Engineer: The target is a bacterial riboflavin kinase, the enzyme that phosphorylates riboflavin, and we start from a 77-residue minibinder.

Target: MKTDNAVVFGRAVKGLGVSQGFTEIAWVKDQLNSKGKIVPYPGTFNLEVEDPDGLERLKKIRKGKGFEITPEDPSFCSAMCIPVVVEGSVNGVMVIPEVADYPVSKVEIIASCNIRDTLSINDGDLVKLEVTVPDE

Starting binder: DVELPFLYVVKQFLKKQIEKGNKEFQKLLDLLNGKKVDITDEEIDKLVDKLFEFMGITDEQLKEQMKKFAKEMKKKQ

Co-folded model of the target and the binder:
């Protein structure tokens, strides 16, 4: 069974604080809503991908189809957002800031709910992430 | 050390502000890049406050984490 969707497993890590600041910015919130149909819950859900096959799949996923958040203030970088499903249950977007040296193993997810609370996820838990590959 | 995706965004933002002439941010950028900087904890607090104001971010927990990180970088020089 080879699915069209990419699946990656990552370990939940304690938030390093990016998400609330990022999702608080008006033009970020507006574009997440207009382009991604997400009213962002403050914060991101963070995963660290550890296995080599997962890292290769993540590299491909980051080049996949999604939408771009473009800054109104040119002092900010842009970000790519790729639709994902967490544990087969919670829809969100994986956010990839377009900056040099963004860590290759890092996953940041924005959703309309608190993913940790909704799915009862603890730090270090192995979490399934699915990315819908546009096919047609 | 663990790097934050937000730290990468902050560094780019600081670079752009310095290019616009906000040179007071140079000390903070240098510190975050691990360079030796003559800077006090009070100066760090003021620069991080200003940074968050310029970015339009009011998350107090994130601001405190950034202040703590910068002070730890200072201790390591």
């Amino acid at each position: 069974m080879k699915t069209d969707n990419a699946v990656v497993f990552g370990r939940a890590v304690k938030g390093l604080g990016v998400s609330q600041g990022f999702t608080e910015i008006a033009w970020v919130k507006d574009q997440l809503n207009s382009k991604g149909k997400i009213v962002p819950y403050p914060g991101t859900f963070n995963l660290e991908v550890e296995d080599p096959d997962g890292l290769e799949r993540l590299k491909k996923i980051r080049k996949g189809k999604g939408f771009e958040i473009t800054p109104e203030d040119p002092s900010f970088c842009s970000a790519m957002c790729i639709p994902v499903v967490v544990e087969g249950s919670v829809n969100g977007v994986m956010v990839i800031p377009e900056v040099a040296d963004y860590p290759v193993s890092k996953v940041e997810i924005i959703a309309s709910c608190n993913i940790r609370d909704t799915l009862s996820i603890n730090d270090g838990d192995l979490v399934k992430l699915e990315v819908t590959v546009p096919d047609e | 050390d663990v790097e934050l995706p937000f730290l990468y965004v902050v560094k780019q933002f600081l670079k752009k502000q310095i290019e616009k002439g906000n040179k007071e941010f140079q000390k903070l950028l240098d510190l975050l890049n691990g360079k030796k900087v003559d800077i006090t904890d009070e100066e760090i607090d003021k620069l991080v406050d200003k940074l968050f104001e310029f970015m339009g971010i009011t998350d107090e927990q994130l601001k405190e984490q950034m202040k703590k990180f910068a002070k730890e970088m200072k201790k390591k020089q």

Where does it sit?

Analyst: Its first helix lies against target loops bearing V18, S75, F76, V99 and P103, while binder residues 57 to 59 meet the target's G21, E24 and I25. All structures and binding effects here come from a prediction model, so they are plausible guesses, not measurements.

Engineer: What does P5->L do in the binder's first helix?

Analyst: It is predicted to strengthen binding greatly, and this mutant becomes the template. Proline touches the target's V18. The pose shifts, and leucine settles against hydrophobic F22, V95 and P97, with a backbone hydrogen bond to E108. Filling that patch and supplying the amide hydrogen proline lacks may both help. Binder residues 58 and 59 give up their backbone bonds to the target's E24.

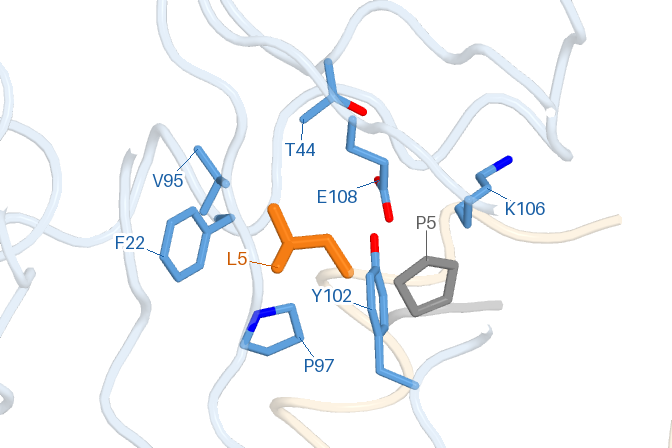
P5->L near the target's F22, V95, P97 and E108, with the old side chain gray, the new one orange and target residues blue. Dashes in these pictures mark polar contacts in a single prediction; only those that persist from model to model count as bonds in the text.

Engineer: And F13->V, further along that helix?

Analyst: Predicted affinity falls, so F13 stays. Both side chains touch the target's S75 and F76, but valine presumably covers them less well than an aromatic ring.

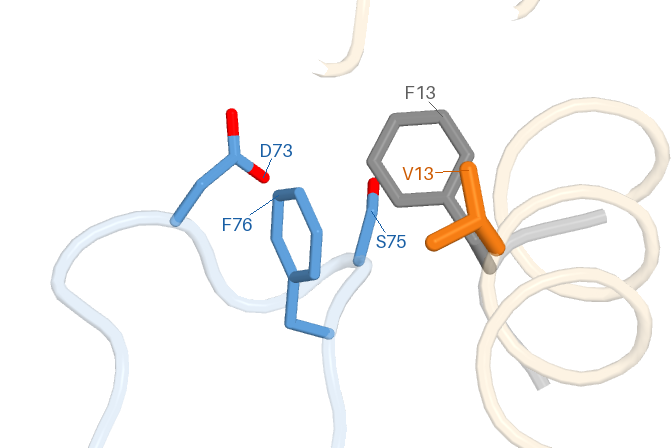
F13->V beside the target's D73, S75 and F76.

Engineer: What about two loop mutations, V2->I and I57->A?

Analyst: Together they are predicted to weaken binding and are dropped. Position 2 trades the target's V18 for L16, while alanine at 57 loses hold of the target's I25. That lost packing is a plausible cause, though neither mutation appears alone.

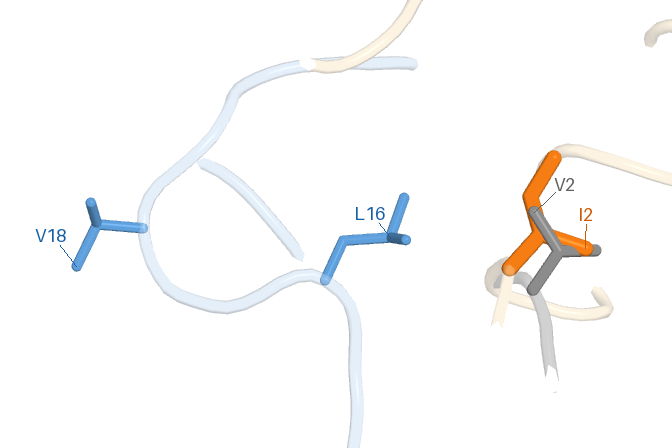
V2->I with the target's L16 and V18.

Engineer: How does L5->W fare?

Analyst: Predicted affinity drops, and leucine remains. Tryptophan keeps leucine's partners and also reaches the target's V28, I69, A79 and I110. However, binder F6 leaves the target's G21, and binder Q17 loses its hydrogen bond to S75. The bulky ring may fit only by unsettling the rest of the helix.

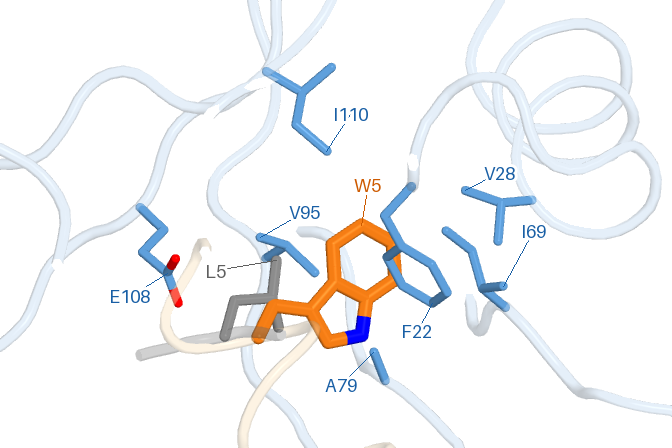
L5->W among the target's F22, V28, I69, A79, V95 and I110.

Engineer: What happens with V2->G and Q12->N?

Analyst: The pair is predicted to strengthen binding, and both enter the template. Glycine gives up the target's V18 and only grazes G15, L16 and K106. In the first helix, glutamine lies against the target's C77 and V99; the shorter asparagine keeps V99 and hydrogen-bonds to the S75 backbone. That bond may help, but the two effects can't be separated.

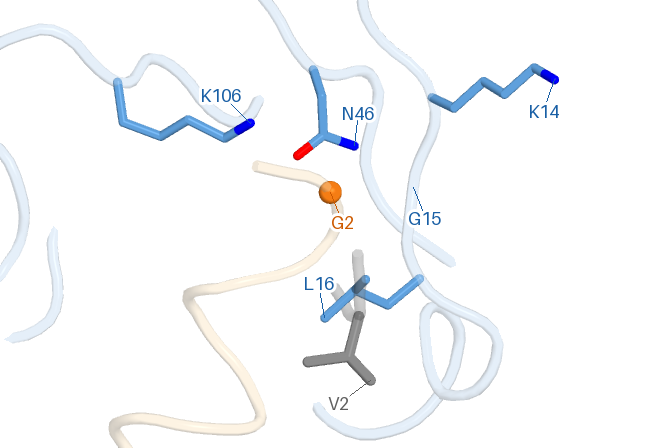
V2->G near the target's G15, L16 and K106, with the old binder laid onto the new pose.

Engineer: Suppose we combine E3->R and F6->L?

Analyst: Predicted affinity falls steeply, and the template is unchanged. Binder E3 sits near the target's like-charged E108, so arginine looks sensible on paper, while F6 rests on the target's V18 and G21. The mutant has no reliable docking position, however, so there are no new contacts to explain the result.

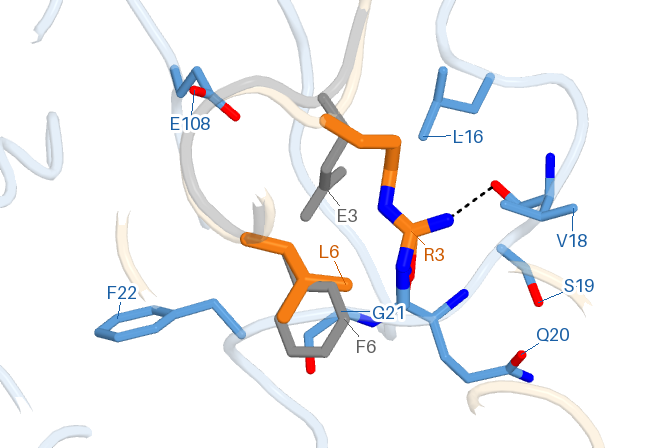
E3->R and F6->L with the target's V18, G21, F22 and E108.

Engineer: And L5->M with F13->L?

Analyst: This mutant is predicted to weaken binding severely and is set aside. Methionine retains leucine's partners, while leucine at 13 keeps the target's F76 but loses S75. The pose shifts, and binder F6, Y8 and V9 slip off the target's G21, V99 and F22, respectively. Either mutation could be responsible.

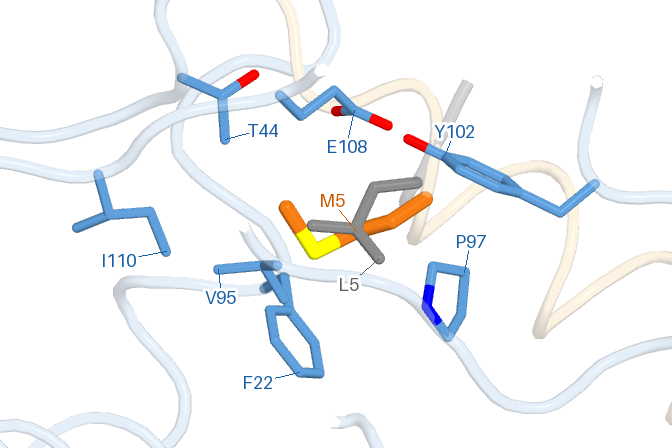
L5->M beside the target's F22, V95, P97 and E108.

Engineer: What do V9->I and M66->R do?

Analyst: They lower predicted affinity, so neither is kept. Isoleucine touches the same target rings as valine, F22 and F76. In the binder's fourth helix, methionine covers the target's V18, whereas arginine finds no stable partner. Putting a charge in place of that hydrophobic contact may be the cost, though isoleucine could also crowd its site.

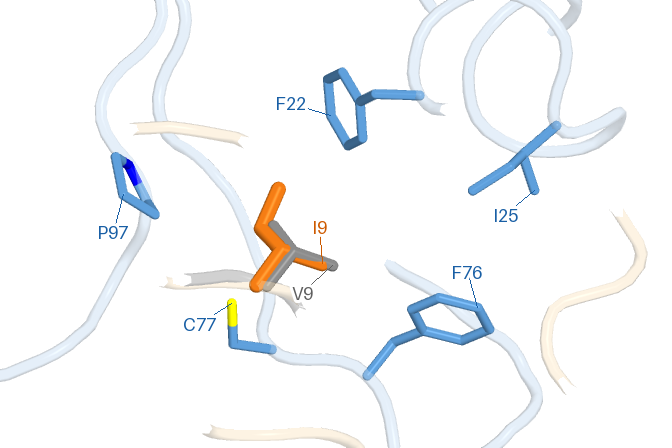
V9->I near the target's F22 and F76.

Engineer: How about F6->A with L7->M?

Analyst: Predicted affinity falls sharply, and both are discarded. Position 7 only brushes the target's L16 either way. Alanine at 6 touches the target's V18, S19 and F22 but leaves G21, and binder L5 loses F22. I suspect the missing ring, since a flat aromatic face can lie closely over glycine.

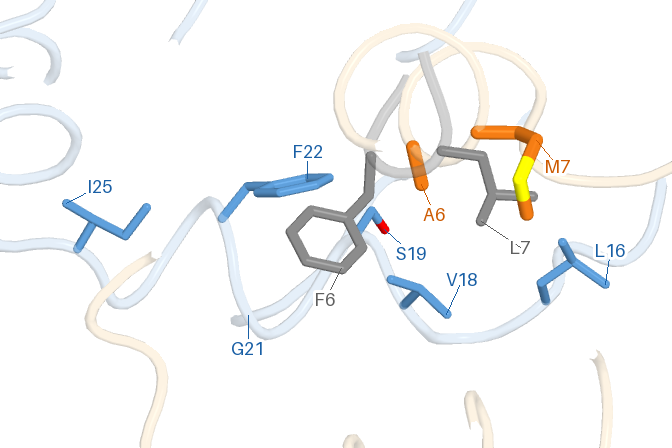
F6->A and L7->M with the target's L16, V18, S19, G21 and F22.

Engineer: What of D1->S and E3->G at the N-terminus?

Analyst: Predicted affinity rises, and this becomes the template. Aspartate hardly contacts the target, and glutamate lies near its acidic E108. Now binder S1 and G3 make backbone hydrogen bonds to the target's K106 and N46, and G2 pairs with the backbone of L16. A flexible tail without acidic side chains probably lies closer, with less repulsion.

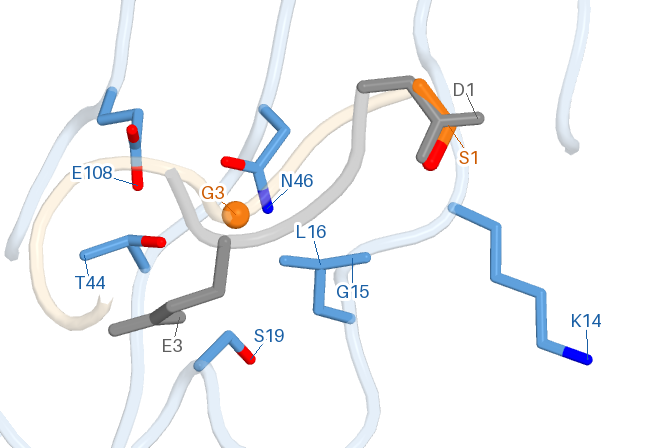
E3->G and D1->S near the target's K14, L16, N46 and E108.

Engineer: What comes of N12->Y and M55->W?

Analyst: They are predicted to weaken binding, so the template stands. Tyrosine spreads over the target's S75, F76, C77 and V99 but forfeits asparagine's hydrogen bond. Tryptophan, in the third helix, keeps methionine's contact with F76 and adds I25. Meanwhile binder V9 loses F76 and binder I57 loses I25, suggesting that the large rings displace their neighbors.

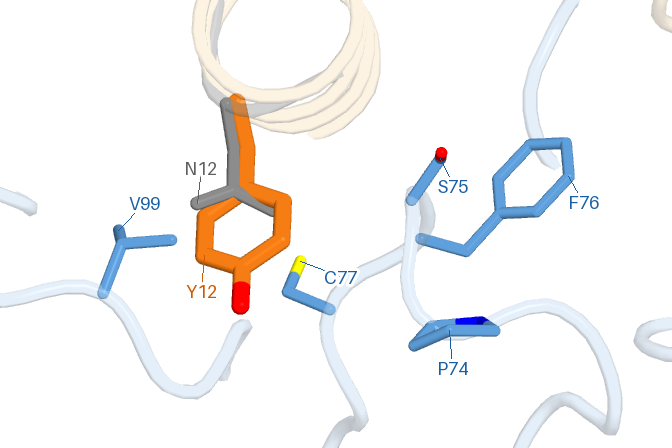
N12->Y against the target's S75, F76, C77 and V99.

Engineer: And L5->F together with F6->Y?

Analyst: Predicted affinity is far lower, and neither is adopted. Phenylalanine at 5 adds the target's A79 and I96 to leucine's contacts, while tyrosine at 6 exchanges G21 for S19. Binder G3 and N12 lose their hydrogen bonds to the target's N46 and S75. Extra bulk at either position may unseat the helix.

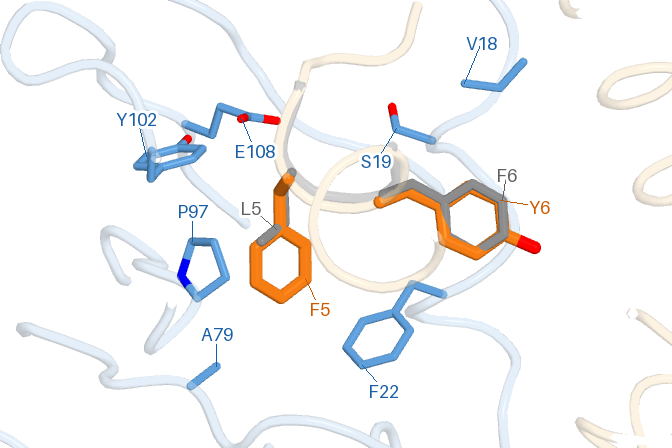
L5->F and F6->Y with the target's V18, S19, F22, A79 and P97.

Engineer: What about I57->L and D59->N, in the loop before the fourth helix?

Analyst: These are predicted to strengthen binding and are carried forward. Leucine keeps isoleucine's contact with the target's I25 and adds E24. Aspartate sits near that same negative E24, whereas neutral asparagine rests against it and forms a hydrogen bond. Turning repulsion into a bond is a likely benefit, though leucine may share the credit.

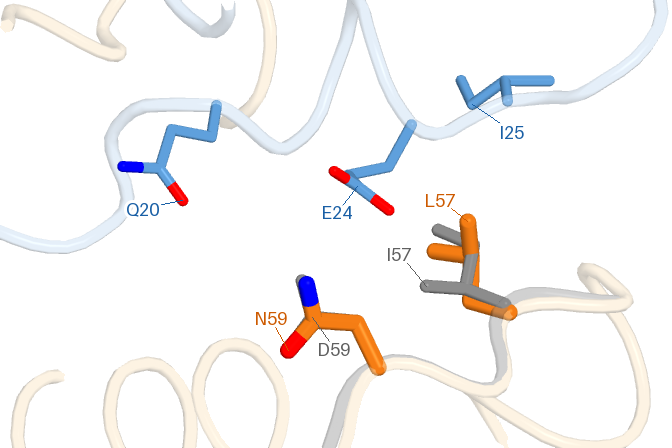
I57->L and D59->N beside the target's Q20, E24 and I25.

Engineer: How do Q17->N and Q65->N compare with that template?

Analyst: Predicted affinity is about the same, so the glutamines stay. Binder residues 17 and 12 lose their hydrogen bonds to the target's S75, while binder K20 gains one. In the fourth helix, position 65 goes from skimming the target's G17 and V18 to bonding with the G17 backbone. The gains and losses may cancel.

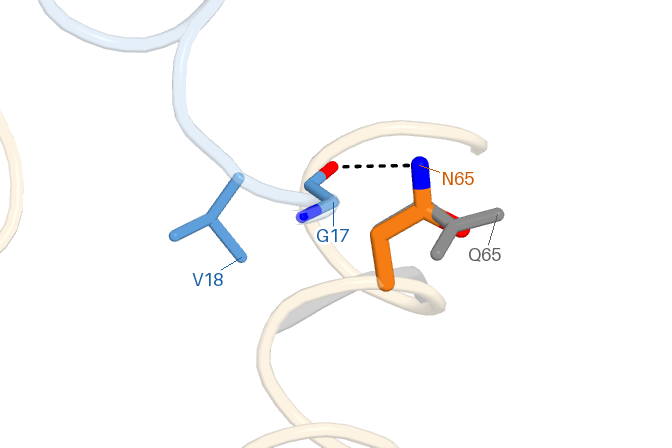
Q65->N near the target's G17 and V18.

Engineer: And K76->N, near the binder's C-terminus?

Analyst: It leaves predicted binding essentially unchanged and isn't kept. Neither side chain has a lasting contact with the target.

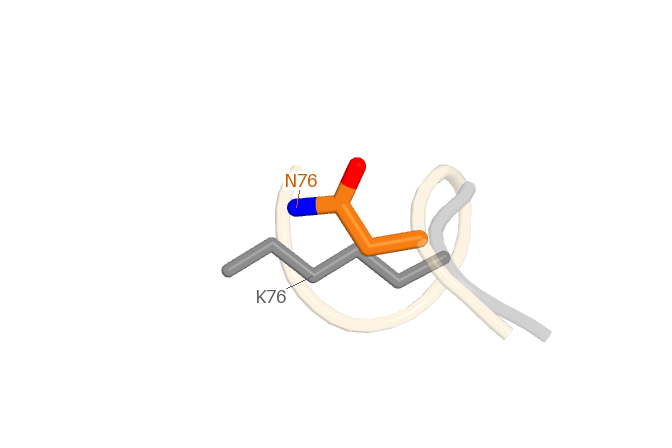
K76->N, with no target residue close enough to be drawn.

Engineer: What does Q17->N do alongside L29->H?

Analyst: Predicted affinity holds roughly level, and the template stays. Here asparagine preserves glutamine's hydrogen bond to the target's S75, and binder K20 adds another. Position 29, in the second helix, has no steady target contact as either residue.

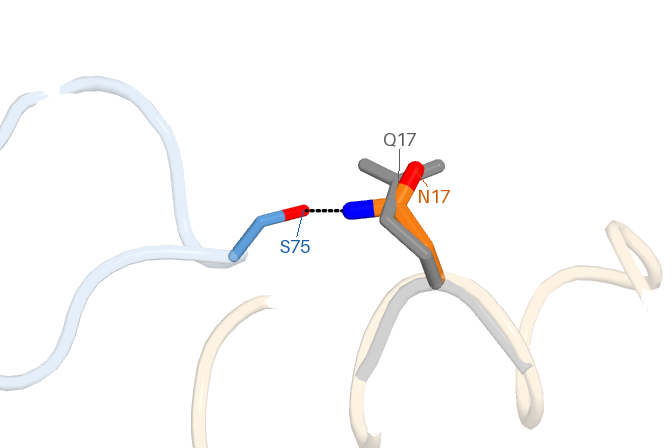
Q17->N beside the target's S75.

Engineer: Which design comes out best overall?

Analyst: The template carrying D1->S, V2->G, E3->G, P5->L, Q12->N, I57->L and D59->N. It is predicted to bind far more strongly than the starting design, and its modelled interface is confident.

Final binder: SGGLLFLYVVKNFLKKQIEKGNKEFQKLLDLLNGKKVDITDEEIDKLVDKLFEFMGLTNEQLKEQMKKFAKEMKKKQ

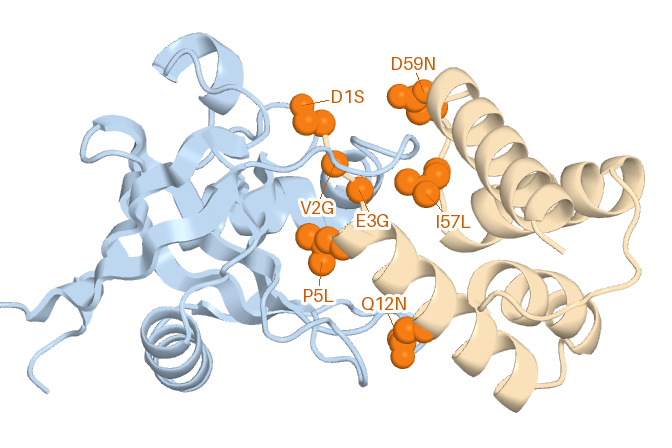
The whole final complex, with the target pale blue, the binder pale orange and side chains that differ from the start as orange spheres.

Engineer: So what does this target want from a binder?

Analyst: The predictions favor a first helix with well-fitted hydrophobic side chains. Leucine at 5 fills the target's F22, V95 and P97 patch. Phenylalanine suits position 6, over V18, G21 and F22, and position 13, over S75 and F76. Binder Y8 covers the target's V99 to P103 loop, and binder V9 meets F22 and F76. Binder M55, L57 and M66 add hydrophobic cover for the target's F76, I25 and V18, respectively.

Around that core, they favor a small, uncharged N-terminal tail that bonds through its backbone, and neutral amides at 12 and 17 for the target's S75 and at 59 for its E24. They disfavor proline or tryptophan at 5 and valine at 13. Less certainly, because those mutations come in pairs, they argue against replacing F6, shrinking 57, charging 66, putting large rings at 12 and 55, or leaving acidic side chains near the target's E24 and E108.